Interviewer: An isoleucine on one of the target's helices has several binder side chains gathered around it. The target is the small subunit of acetolactate synthase from the Terrabacteria group, possibly just one domain, and the binder is a nanobody.

The target sequence: MMEKFVIAILVDNQPGVLTRISSMFTRRGFNIDSLTVGETEDPNLSRITIVTHGDDSVRKQIIKQCKKLYNVMEVKVMDEEQSVKRELALIKLRNRPETRQDILSAVDIFRSKIIDYSPNTLCVEITGETSKINAFIAAVQPIGILEMCRTGIVSLDRGCTYLNRNTRTTEDQKVE

The starting nanobody: EVQLVESGGGLVQAGGSLRLSCVASGITLAGDWVAWYRQPPGNERDWVATIANDKTLEADSVKGRFTVSRDNAKNTLYLQMNSLEPEDTATYYCWDFDEEIWGQGTLVTVSS

Structure prediction before any mutation:
Amino acid sequence: MMEKFVIAILVDNQPGVLTRISSMFTRRGFNIDSLTVGETEDPNLSRITIVTHGDDSVRKQIIKQCKKLYNVMEVKVMDEEQSVKRELALIKLRNRPETRQDILSAVDIFRSKIIDYSPNTLCVEITGETSKINAFIAAVQPIGILEMCRTGIVSLDRGCTYLNRNTRTTEDQKVE
Amino acid sequence: EVQLVESGGGLVQAGGSLRLSCVASGITLAGDWVAWYRQPPGNERDWVATIANDKTLEADSVKGRFTVSRDNAKNTLYLQMNSLEPEDTATYYCWDFDEEIWGQGTLVTVSS
Repeated sequence: MMEKFVIAILVDNQPGVLTRISSMFTRRGFNIDSLTVGETEDPNLSRITIVTHGDDSVRKQIIKQCKKLYNVMEVKVMDEEQSVKRELALIKLRNRPETRQDILSAVDIFRSKIIDYSPNTLCVEITGETSKINAFIAAVQPIGILEMCRTGIVSLDRGCTYLNRNTRTTEDQKVE
Repeated sequence: EVQLVESGGGLVQAGGSLRLSCVASGITLAGDWVAWYRQPPGNERDWVATIANDKTLEADSVKGRFTVSRDNAKNTLYLQMNSLEPEDTATYYCWDFDEEIWGQGTLVTVSS
């Protein structure tokens, strides 16, 4: 049975690392529903967050193959209930007098922000879990979405657990 | 322990009505930001309706047919579904945006 899951990959911030990961997914037919990448608190390390889907066999294979790649320090499947997940979307909407109040109501209800306003268009910033962002998109779809971009998901473990760049977890994850 | 428990689902003929309930425990729904979602068989969860304080918003596909409401004394969220269509067949879930939790769902089947 196909299930969605989130993978965090900690990598050396070197040329070609992202290409190697994406190429491995392509060569093996793995799905990429979403991919985000950014630097970490250590400027030598980047964190890649991939949303994918597959059965248990595919999930195990993805973990194994990621661990074999050059410059991959850590790979973890994020536990749905033991992690936080967030995404930011920017959504440009058609701004007409007859729908303006509907836009303002949706923005207010979903605790989002209008970050740009002009006579014919406006742009909304919304952050949160995917279900929240998708609900807002559905609410404003009839008004007219001119364009949209989404960051994709970033995710961290809840509590005191964190990824360790040297896999020496006992030293770096000690709880005081 | 925070829980959301949906009920009221069942089999209904097209054109019929159902009222779903979502009872919260471990949290108070008054003033909370809560919603109904539904998951048709083999599909992803779709947003249905949201209530935040005194304001509600419904998805275009159910507007005029479904009404979301809340009874703070009973700590319960409701979804009144009228003029049901076969396309409304789904498992219905409640969601609390602040607690970020789902209920277990209640199945609604609309036969033609």

What else makes up the site?

Designer: Numbering each chain sequentially, that is the target's Ile109. Phe110 and several alanines extend the nonpolar surface, with Arg86, Asp108, Arg111, Glu129, Lys132 and Arg158 around it. Every structure and outcome here comes from modelling the complex, with nothing measured.

Interviewer: Each mutant alters the template, meaning the best nanobody so far. Thr56 in CDR2 grazes the target's Ile109. With T56A, does the binder hold on any differently?

Designer: Not really; the prediction is about the same, so the template stays. Alanine grazes Ile109 too, suggesting that the hydroxyl adds little.

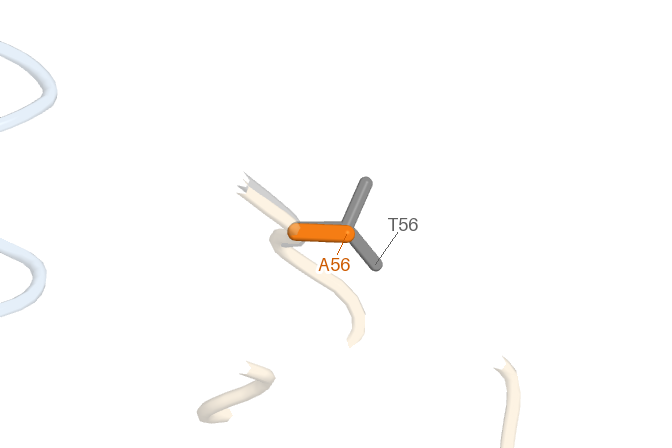
T56A, with the old side chain gray and the new one orange; target residues, blue in close-ups, are too distant to appear here. Throughout, dashed lines are the polar contacts of just the one model drawn; the description keeps to bonds found in a majority of the models.

Interviewer: Asn53, also in CDR2, has no stable contact with the target. Is N53G better or worse?

Designer: Better; predicted binding improves, and this mutant becomes the template. Glycine makes no steady contact either, so the interface offers no explanation. It may ease a turn in the loop.

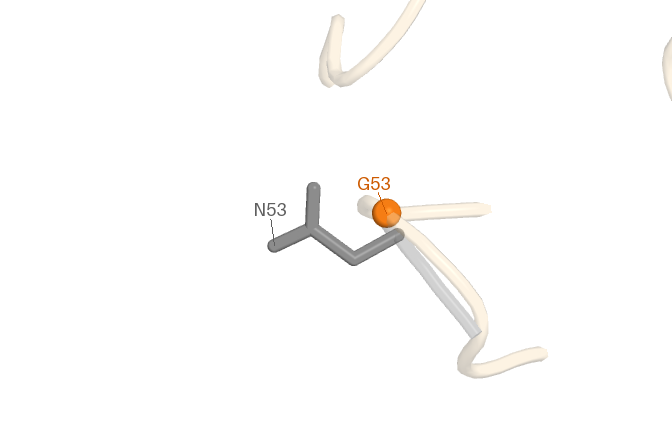
N53G, with no target residue near enough to show.

Interviewer: The neighbouring Ala52 brushes the target's Ile109. Which way does A52G shift affinity?

Designer: Downward; computed affinity drops sharply. Glycine still brushes Ile109, so the contacts say little. Perhaps the loop becomes too flexible without a side chain here.

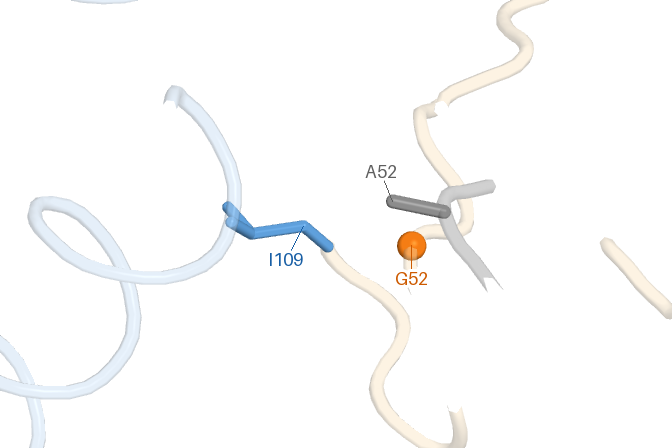
A52G beside the target's Ile109.

Interviewer: Lys55 in CDR2 forms a salt bridge with the target's Asp108 and rests against Ile109. What direction does binding take with K55I?

Designer: Steeply downward in the prediction. The model finds no reliable placement for the binder, so I can't describe new contacts. Isoleucine cannot pair with Asp108, which is the likely cost.

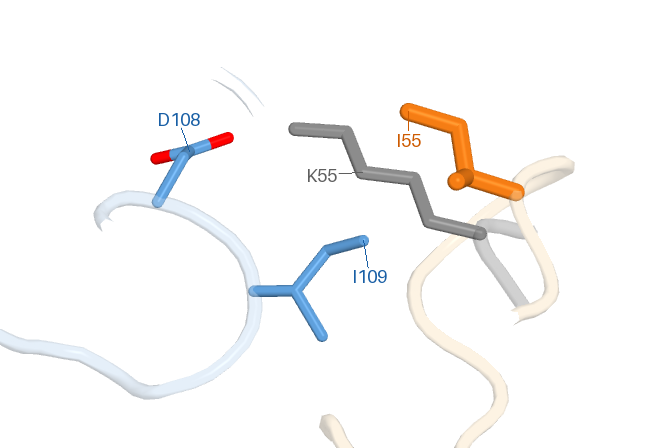
K55I with the target's Asp108 and Ile109.

Interviewer: Glu100 in CDR3 makes salt bridges to the target's Arg86 and Arg158, while lying against the like-charged Glu129. Does E100Q weaken binding?

Designer: Yes, it is predicted to, severely, and the docking becomes uncertain. Glutamine is similar in size but neutral, so attraction to the arginines probably outweighs any repulsion from Glu129.

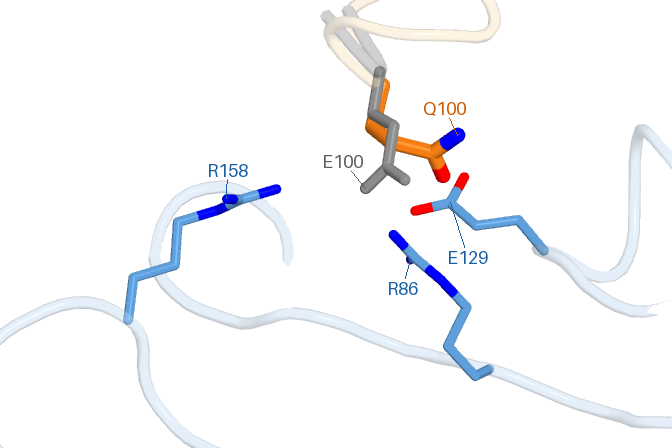
E100Q among the target's Arg86, Glu129 and Arg158.

Interviewer: Phe97 in CDR3 leans on the target's Lys132. Does F97A change the hold?

Designer: Yes, the modelled binder holds on better, and the template now carries N53G and F97A. Alanine hardly reaches Lys132, but the binder's Trp95 gains contact with Ser131 and Lys132. Its Lys55 also packs against Asp108, while its Trp33 leaves Arg111. Removing the ring may let the neighbours settle closer.

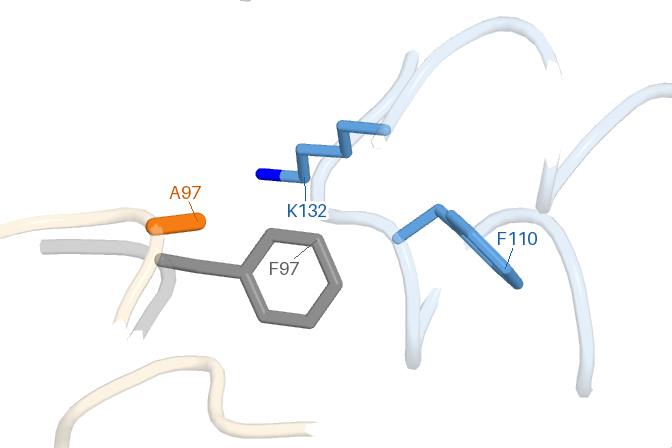
F97A near the target's Phe110 and Lys132.

Interviewer: Leu57 in CDR2 sits against the target's Ala106 in this template. Would L57V be a better or worse one to order?

Designer: Neither; predicted binding is about the same, and leucine stays. Valine touches Ile109 and Phe110 instead, and the binder's Lys55 loses its packing against Asp108. One set of nonpolar contacts seems to substitute for another.

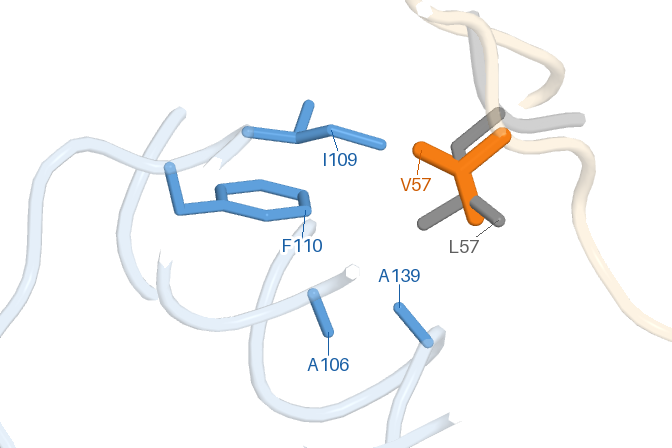
L57V with the target's Ala106, Ile109, Phe110 and Ala139.

Interviewer: Trp33 in CDR1 hydrogen-bonds to the backbone of the target's Ile109 and lies against Phe110 and Lys132. Where does W33F send affinity?

Designer: Far downward, by the model. Phenylalanine touches Ile109 and Phe110, but the hydrogen bond and Lys132 contact go, as does the packing of the binder's Lys55 against Asp108. The smaller ring has no NH to donate, which probably contributes.

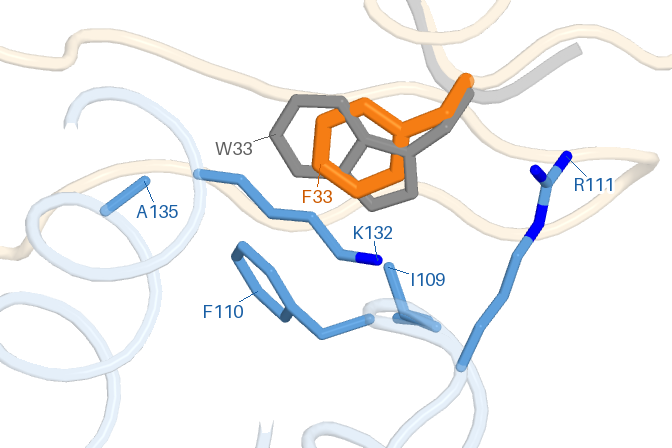
W33F with the target's Ile109, Phe110, Arg111 and Lys132.

Interviewer: Back to Ala52 and its light touch on the target's Ile109. Does A52N move binding in either direction?

Designer: No real change is predicted, so alanine stays. Asparagine packs against Ile109 and hydrogen-bonds to its backbone and to Arg111. Those bonds may only repay the cost of shedding water. Like alanine, it would restrain the loop more than glycine.

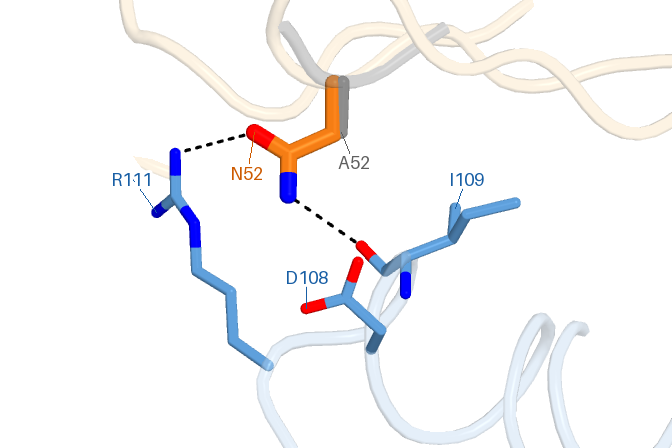
A52N near the target's Asp108, Ile109 and Arg111.

Interviewer: In the present template, Lys55 packs against the target's Asp108 and Ile109 and keeps its salt bridge. Does K55I weaken binding in this setting?

Designer: Yes, the predicted loss is again large, with no dependable binding pose. Having alanine at binder position 97 apparently doesn't make the lysine dispensable.

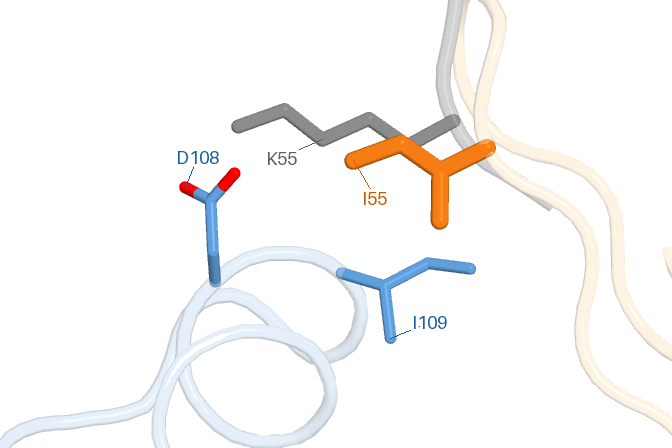
K55I in the updated template, with the target's Asp108 and Ile109.

Interviewer: Ala97 only skims the target's Lys132. Does the binder hold differently with A97R?

Designer: Yes, it loses much of its predicted hold. Arginine forms a salt bridge with Glu129 and packs against it and Lys132, but brings positive charge close to Arg86 and Lys132. The binder's Trp33 loses contact with Lys132, and its Glu100 with Glu129. Repulsion and crowding likely outweigh the new bridge, and crowding would also fit alanine beating phenylalanine.

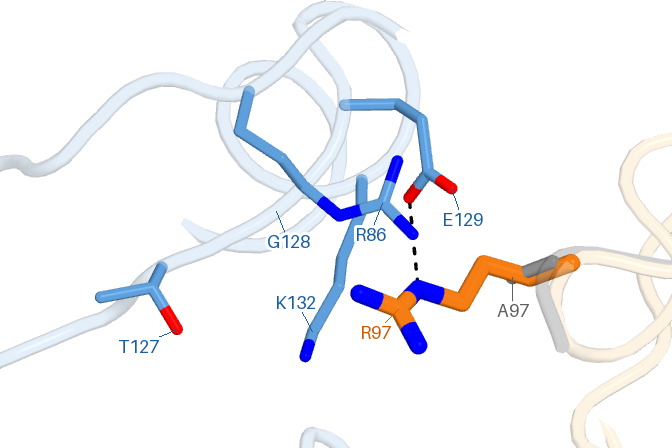
A97R among the target's Arg86, Glu129 and Lys132.

Interviewer: Trp33 has its hydrogen bond to the target's Ile109, plus the Phe110 and Lys132 contacts. Is W33I better or worse?

Designer: Much worse, as computed. Isoleucine touches Phe110 and Arg111, while the binder's Thr50 picks up Phe110 and its Leu57 picks up Ala139. That extra packing doesn't seem to replace the broad ring and its hydrogen bond.

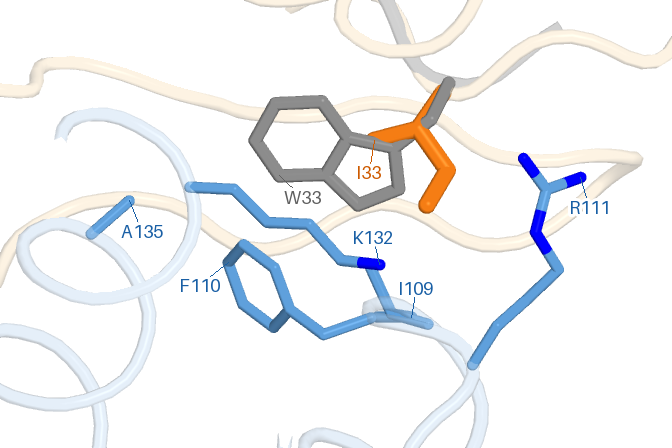
W33I with the target's Ile109, Phe110, Arg111 and Lys132.

Interviewer: And L57G, where the leucine rests on the target's Ala106? Which way does affinity go?

Designer: It is expected to fall a long way. Glycine leaves only a faint contact with Ile109. Since valine is tolerated, the position probably needs some nonpolar bulk, though a looser backbone could also matter.

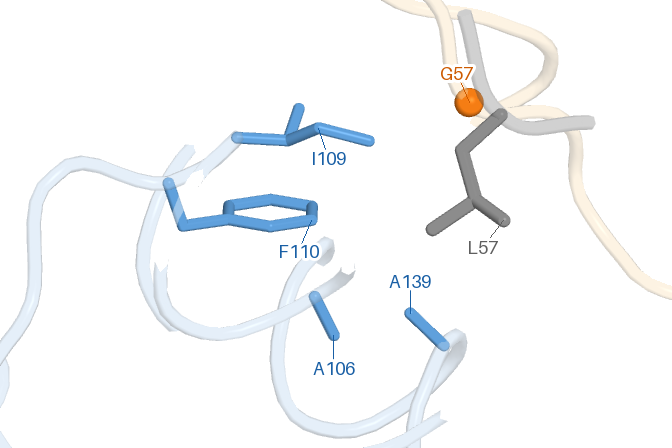
L57G with the target's Ala106, Ile109, Phe110 and Ala139.

Interviewer: K55L replaces the lysine that bridges to the target's Asp108 and lies along Ile109. What is the direction there?

Designer: Downward; modelled binding deteriorates greatly, and no trustworthy pose emerges. Leucine branches differently from isoleucine yet fares as poorly, which points to the missing charge.

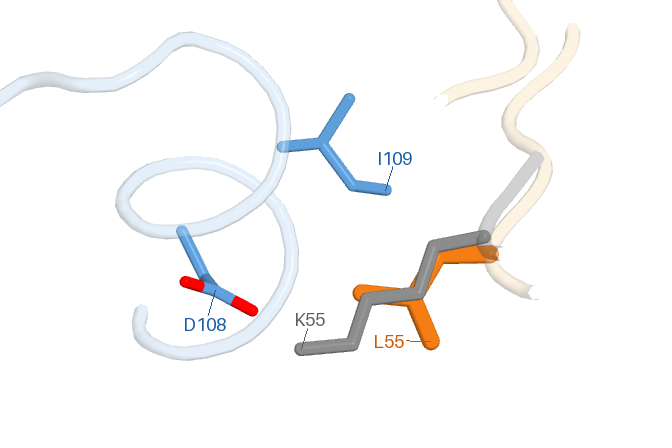
K55L beside the target's Asp108 and Ile109.

Interviewer: Gly31 in CDR1 hydrogen-bonds through its backbone to the target's Arg111. Does G31E weaken binding?

Designer: No, predicted binding looks unaffected, and glycine stays. Glutamate keeps the same bond and adds no salt bridge. A backbone contact plausibly depends little on the side chain.

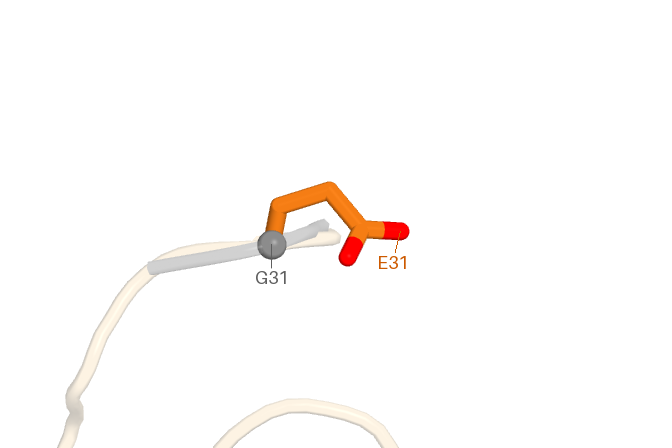
G31E, with no target residue close enough to be drawn.

Interviewer: W33Q puts an amide in place of the tryptophan that bonds to the target's Ile109 and touches Phe110 and Lys132. Does the hold change?

Designer: Yes, it loosens markedly in the prediction. Glutamine keeps only Phe110, though the binder's Thr50 gains contact with Ile109. Glutamine can donate a hydrogen bond but makes none here, so the rigid ring probably matters for positioning the donor.

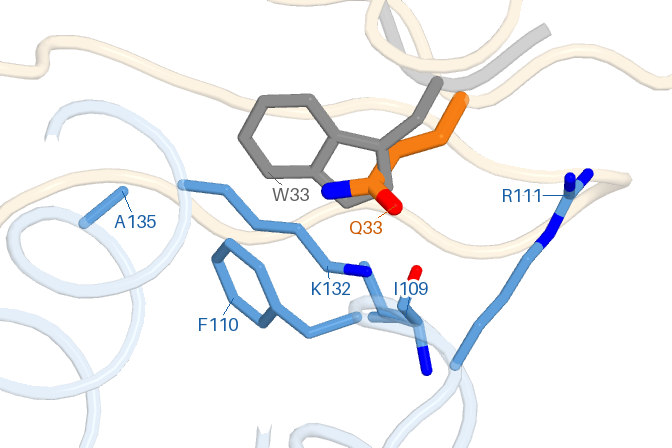
W33Q with the target's Ile109, Phe110, Arg111 and Lys132.

Interviewer: Which design comes out best overall?

Designer: The one with N53G and F97A. It is predicted to bind far better than the starting nanobody, with moderate confidence in the modelled interface.

Its sequence: EVQLVESGGGLVQAGGSLRLSCVASGITLAGDWVAWYRQPPGNERDWVATIAGDKTLEADSVKGRFTVSRDNAKNTLYLQMNSLEPEDTATYYCWDADEEIWGQGTLVTVSS

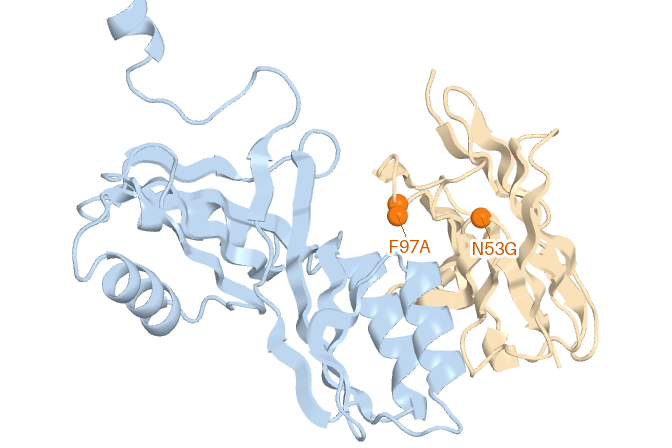
The final complex, with the target pale blue, the binder pale orange and the side chains that differ from the start as orange spheres.

Interviewer: So what does this target want from a binder?

Designer: The predictions favor tryptophan at binder position 33, bonding to the target's Ile109 backbone and covering Phe110 and Lys132. They favor a positive Lys55 facing the target's Asp108, and a negative Glu100 facing its Arg86 and Arg158. Binder position 57 suits leucine or valine, 97 a small residue such as alanine, and 53 glycine.

The binder's Tyr37, Trp47, Asp60, Trp95, Asp98 and Trp102 also contact the target, but no mutant tests them. Binder positions 31 and 56 tolerate the changes tried, and 52 accepts alanine or asparagine.

The predictions argue against neutralizing Lys55 or Glu100, shrinking Trp33, placing glycine at 52 or 57, or putting a bulky positive side chain at 97.